# Fitting a minibinder to a Pseudomonas colicin immunity protein

The surface covered by the binder consisted mostly of loops, with small contributions from a strand and a helix, and it mixed aromatic, aliphatic and polar side chains. It belonged to a colicin immunity protein from an unclassified Pseudomonas.

Target sequence: MKVIKLMPDYQCFPLWSLSPDSIGNVDPEELPISQELKADLISWALKYDDTLDEEYPPDSGFSSEEDEAGFNKEGEHLFERLKAELKGYVVVLK

Starting minibinder, 65 residues: RSRALEAAKEIIDRYPEDSSLAYIYALRYLKLPGPSDEDARELVEYYSEKFPEKADVLERLLRSR

Co-folded model of the target and the binder:
Amino acid sequence: MKVIKLMPDYQCFPLWSLSPDSIGNVDPEELPISQELKADLISWALKYDDTLDEEYPPDSGFSSEEDEAGFNKEGEHLFERLKAELKGYVVVLK
Amino acid sequence: RSRALEAAKEIIDRYPEDSSLAYIYALRYLKLPGPSDEDARELVEYYSEKFPEKADVLERLLRSR
């Protein structure tokens, strides 16, 4: 069973394989999904990277609760789009 | 001396269900100019045992130090 987790983290793709035989960070280009979804996943990951405090990573964060909420809403939409386009995968958020 | 290494491991242990928080502190440690390559590798191995899905990202970061 193929399991993909949608989870942003710094300086990496926001997709993680949890399948026992292929665990790791997943480049969206490796998935059978539309070019539009690939681009939107990358754009979303780059928005997350913009919040990284490279001098002191534990201080990282969005500049407002509004920006954070908007980011999370985009993530929910991406999650639903992934579930709709990925056949043969279980898509999770955790 | 591995006091900084042990402190980083303690953060990972304190939040065993929050891979993102642990990752932020691993990034902090890996960006320090002081850790030896051996200590940095030990932290990456410790983190990867707890959060195997992030192992390849941390290996990439370790190589780019």

Structures and effects alike were computed rather than measured, with each effect drawn from a comparison of predicted interfaces. Each round mutated the current lead and was judged against it.

## 1. P35V and D56N

The predicted effect of P35V with D56N was positive, and the variant became the current lead. The starting design could not be placed reliably on the target. Now binder Asn56, in helix 4, rested against target Gly24 and Asn25 and hydrogen-bonded to the latter's backbone, while binder Val35, in a loop, made no consistent contact. A neutral amide may suit this loop better than a carboxylate, although neither mutation was tested alone.

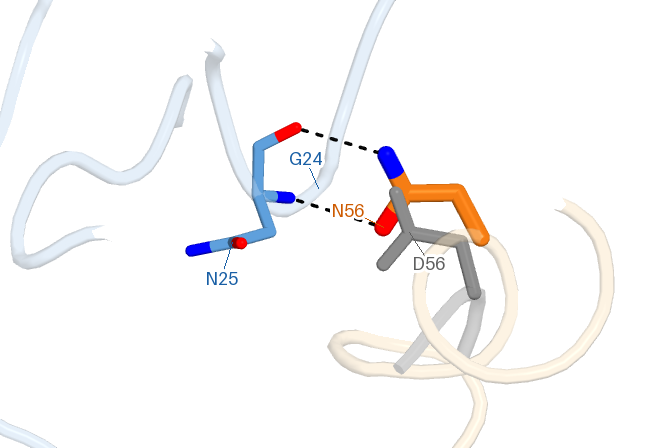
D56N beside target Gly24 and Asn25, with the old side chain gray, the new one orange and target residues blue. The close-ups each come from a single predicted structure, whose polar contacts are dashed; the text counts only contacts that most of the models share.

## 2. Y29F

Y29F had an essentially neutral predicted effect and was not kept. Neither ring at this helix 2 position engaged the target steadily, so the hydroxyl probably mattered little to the interface.

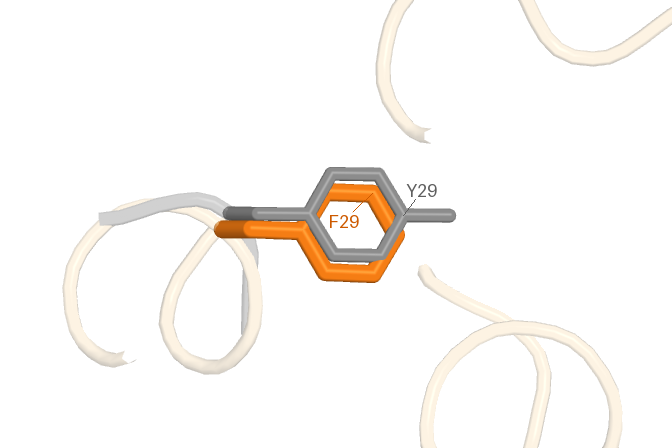
Y29F, with no target residue near enough to draw.

## 3. Y23I and Y25W

For Y23I with Y25W, the predicted effect was strongly negative. In the current lead's helix 2, Tyr23 lay against target Gln11 and Cys12 and hydrogen-bonded to the Gln11 backbone, while binder Tyr25 met target Pro57. The variant had no dependable binding mode and was dropped. Either the shorter isoleucine or the bulkier tryptophan could have been responsible.

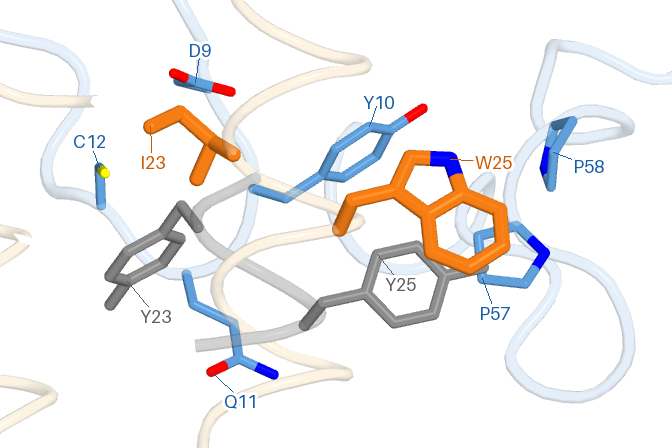
Y23I and Y25W with target Asp9 to Cys12, Pro57 and Pro58.

## 4. Y23M and L27Q

Y23M and L27Q together had a positive predicted effect and were carried forward. Binder Met23 gave up the tyrosine's contacts with target Gln11 and Cys12. One turn along, Leu27 had leaned on target Gln11, whereas Gln27 only grazed it and Tyr10. These contacts did not explain the gain, but binder Tyr23 was evidently replaceable.

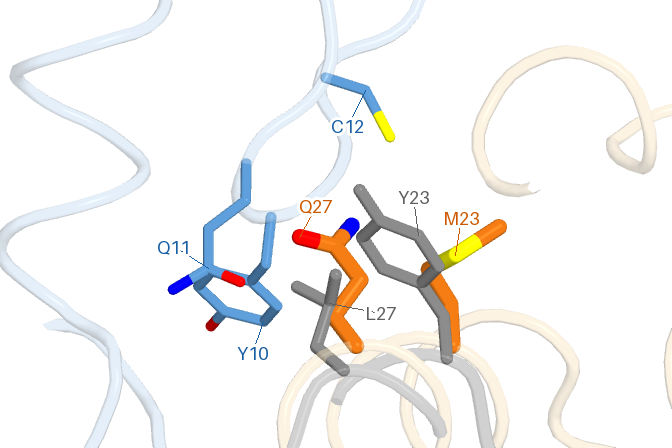
Y23M and L27Q with target Tyr10, Gln11 and Cys12.

## 5. R28G

R28G produced a large negative predicted effect and was discarded. Binder Arg28, in helix 2, had hydrogen-bonded to the backbone of target Glu54 and rested on Pro57. With glycine, the binder's placement became uncertain, plausibly because those contacts were gone; glycine also tends to destabilize helices.

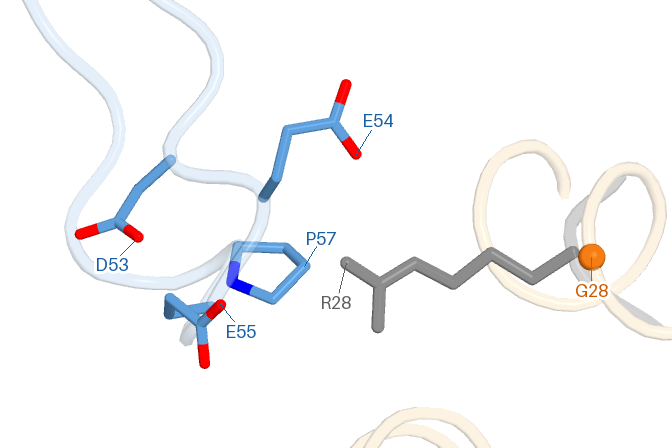
R28G laid onto the earlier design's pose, with target Asp53, Glu54, Glu55 and Pro57.

## 6. V57I

With V57I the prediction hardly changed, so valine stayed. Both side chains reached from helix 4 to target Cys12, Trp16 and Asn25, suggesting room for an extra methyl group but little need for it. New hydrogen bonds from binder Gln27 and Arg60 to the backbones of target Gln11 and Asn25, respectively, brought no net benefit.

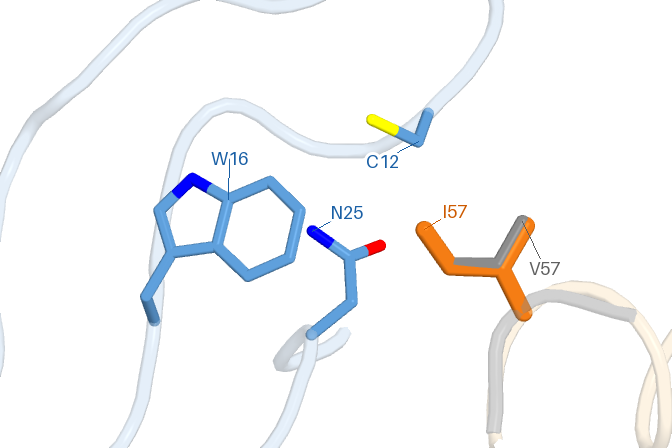
V57I with target Cys12, Trp16 and Asn25.

## 7. I24Q and R60N

Combining I24Q and R60N had a strongly negative predicted effect, and neither was retained. Binder Ile24 had nestled against target Tyr10, Leu52 and Pro57, while Arg60, in helix 4, lay on target Phe13 and hydrogen-bonded to Asn25. No reliable complex emerged afterwards. An amide may fit the hydrophobic patch poorly, and asparagine lacks arginine's reach, but the two costs could not be separated.

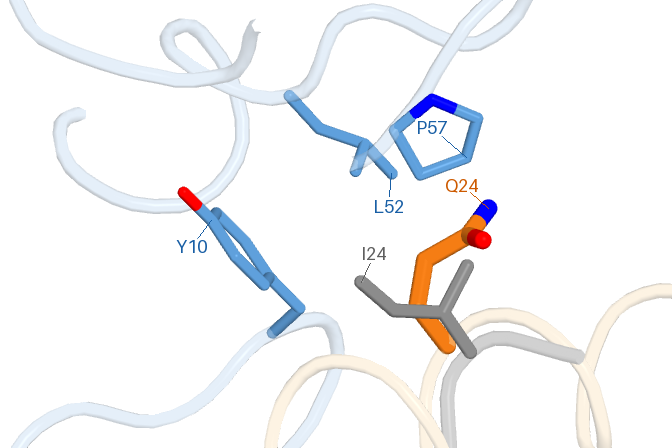
I24Q with target Tyr10, Leu52 and Pro57.

## 8. Y15M and E53W

The loop mutations Y15M and E53W were markedly negative in predicted effect, and the current lead stood. Binder Met15 lost the tyrosine's contact with target Pro58. Binder Glu53 had only brushed target Trp16, Ile23 and Gly24, whereas Trp53 settled against Trp16, and binder Ser20 gained contact with target Tyr10. Perhaps losing the ring against proline outweighed these additions, or the tryptophan itself was unfavorable.

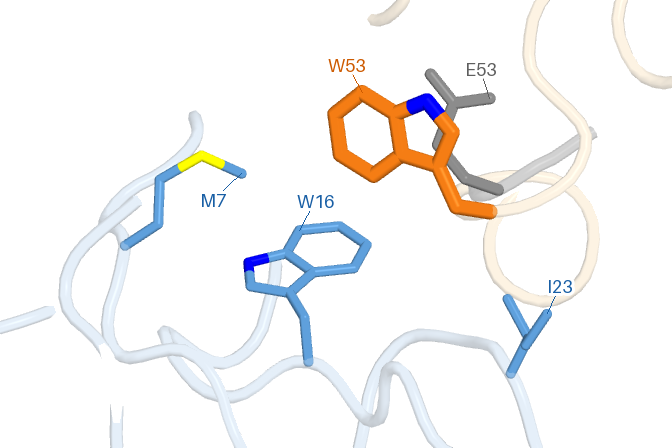
E53W with target Met7, Trp16 and Ile23.

## 9. S20H and Y25M

A large negative predicted effect followed S20H with Y25M, and both were set aside. Binder Ser20 had hydrogen-bonded to target Asp9, and binder Tyr25 had covered Pro57; the variant could not be positioned with confidence. Histidine may have crowded the serine's site, or methionine may have been a poor substitute for a flat ring.

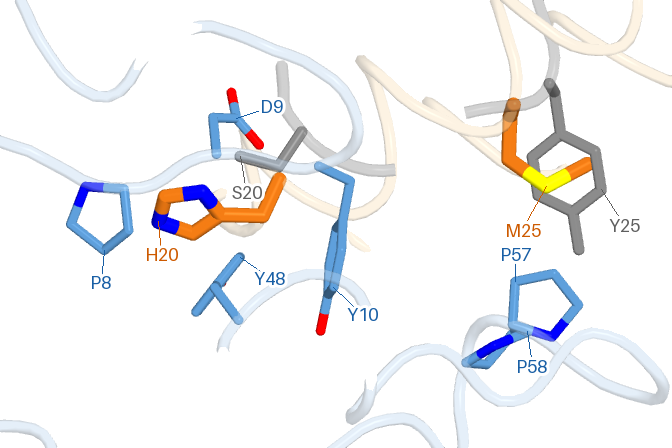
S20H and Y25M with target Pro8 to Tyr10, Tyr48, Pro57 and Pro58.

## 10. L21I and K50R

L21I with K50R gave a positive predicted effect, and both entered the current lead. Binder Ile21 touched target Pro57 and Pro58 as leucine had, and position 50, in helix 3, had no lasting contact before or after. Binder Ile24 gained contact with target Gln11, while binder Arg28 lost its contact with Pro57. Helix 2 may have settled differently, although the contacts offered no clear explanation.

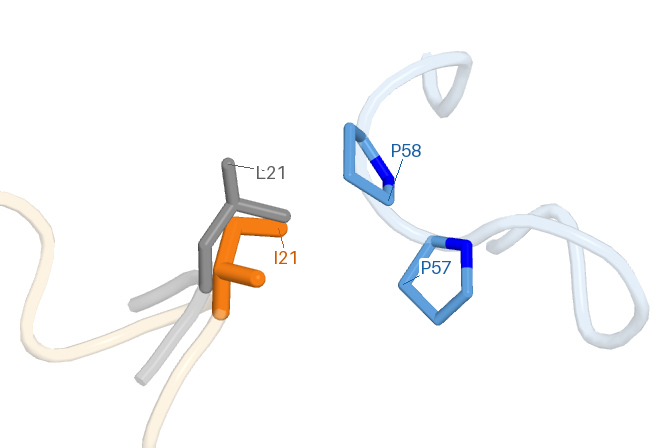
L21I with target Pro57 and Pro58.

## 11. Y29F

Tried on the updated lead, Y29F again had a neutral predicted effect and was left out. Binder position 29 still formed no persistent contact with either side chain.

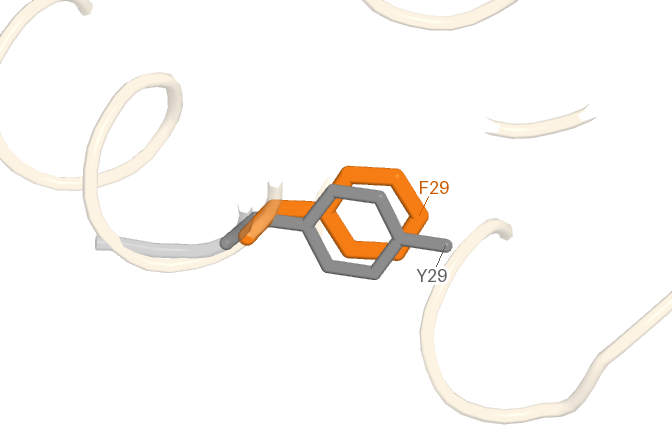
Y29F, with no target residue within drawing distance.

## 12. I24T

The predicted effect of I24T was negligible, and isoleucine remained. Binder Thr24 kept target Tyr10 and Pro57 but lost Gln11 and Leu52, while binder Gln27 gained packing against Gln11. A small, branched side chain thus seemed sufficient here, even with a hydroxyl.

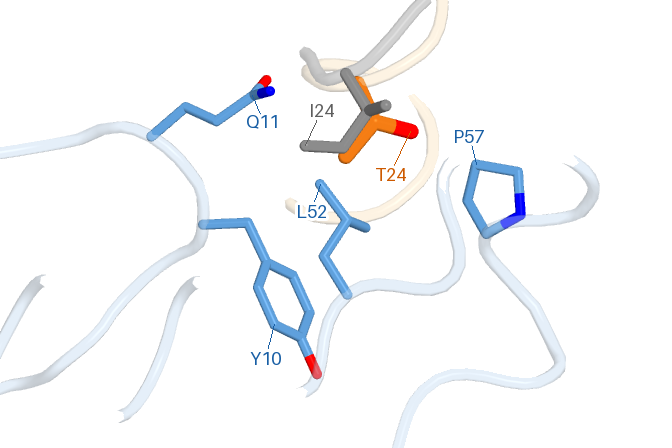
I24T with target Tyr10, Gln11, Leu52 and Pro57.

## 13. R28L

R28L had a strongly negative predicted effect and was rejected. Leucine could not supply binder Arg28's hydrogen bond to the target Glu54 backbone, and the binding mode became uncertain. Since helix-friendly leucine failed as glycine had, the long, charged hydrogen-bond donor was probably what mattered.

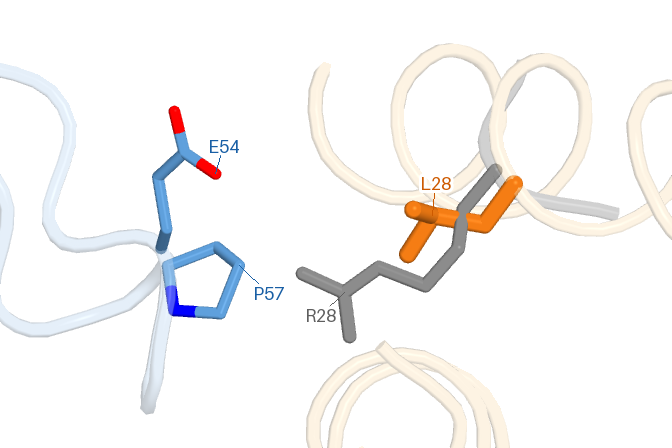
R28L superimposed on the earlier design's pose, with target Glu54 and Pro57.

## 14. I21A and Y25L

Together, I21A and Y25L were sharply negative in predicted effect, leaving the current lead unchanged. Binder Ala21 kept target Pro58 but no longer reached Pro57, and binder Leu25 lost the tyrosine's contact with that same proline. Uncovering Pro57 was a likely cause, though neither mutation could be singled out.

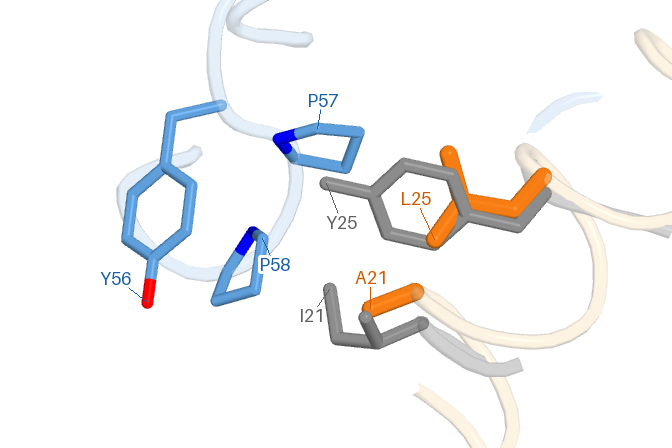
I21A and Y25L with target Tyr56, Pro57 and Pro58.

## 15. I24V

For I24V the predicted effect was positive, and the mutation was adopted. Binder Val24 released target Gln11 but held Tyr10, Leu52 and Pro57. Valine resembles threonine in shape yet is nonpolar, and it kept the Leu52 contact that threonine lost. It may have fitted this patch more comfortably than the larger isoleucine.

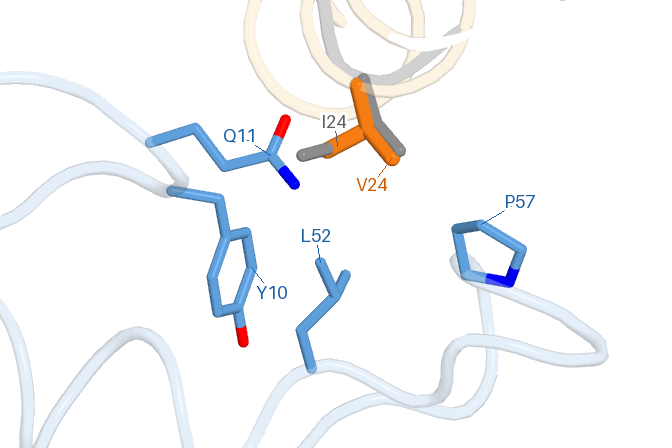
I24V with target Tyr10, Gln11, Leu52 and Pro57.

## 16. R28L and L61A

Pairing R28L with L61A had a large negative predicted effect, and neither was kept. Binder Arg28's bond to the target Glu54 backbone was again removed, and no trustworthy placement remained. Binder Leu61, in helix 4, had made no steady contact. Because R28L alone had been so damaging, the contribution of L61A stayed unknown.

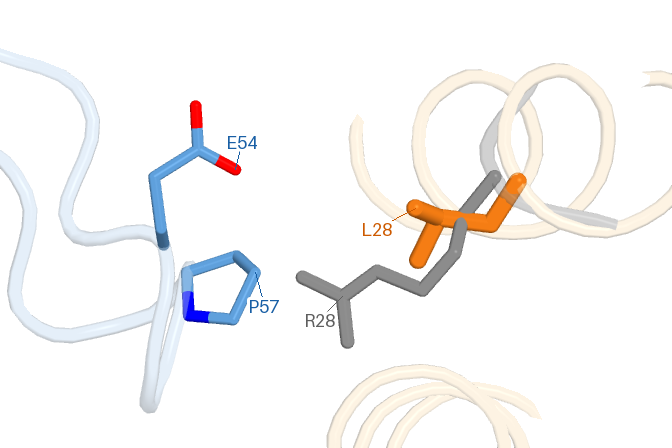
R28L overlaid on the earlier design's pose, beside target Glu54 and Pro57.

## What the predictions favored

The best design came from round 15 and carried L21I, Y23M, I24V, L27Q, P35V, K50R and D56N. Its interface was modelled with confidence and predicted to be far better than that of the starting design.

Final sequence: RSRALEAAKEIIDRYPEDSSIAMVYAQRYLKLPGVSDEDARELVEYYSERFPEKANVLERLLRSR

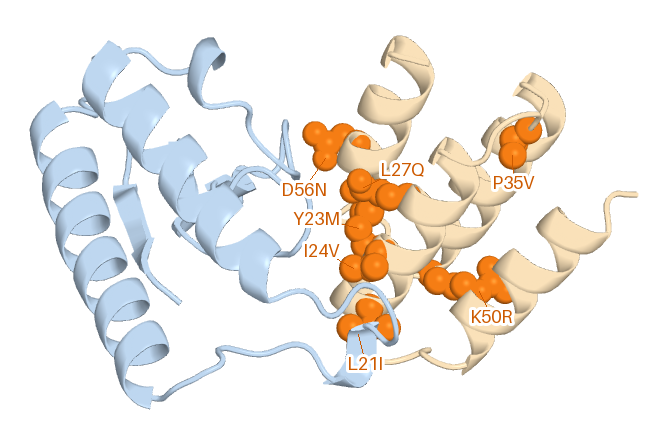
The final complex, with the target pale blue, the binder pale orange and side chains that differ from the start as orange spheres.

The predictions favored nonpolar cover for target Pro57 and Pro58, supplied by binder Tyr15, Ile21 and Tyr25, with a compact Val24 against target Tyr10, Leu52 and Pro57. Around this patch, binder Ser20 hydrogen-bonded to target Asp9, while binder Gln27 and Arg28 bonded to the backbones of target Gln11 and Glu54.

On helix 4, the preferred design placed a neutral Asn56 at target Gly24 and Asn25, valine at position 57 against target Cys12, Trp16 and Asn25 (isoleucine served about equally), and a long Arg60 across target Phe13 and Asn25. Binder Lys54, never varied, formed a salt bridge with target Asp9 and lay against Trp16.

The clearest change to avoid was replacing binder Arg28. The predictions also disfavored every variant that replaced Tyr15, Ser20, Tyr25 or Arg60, or introduced Ala21, Gln24 or Trp53, although that evidence came entirely from paired mutations.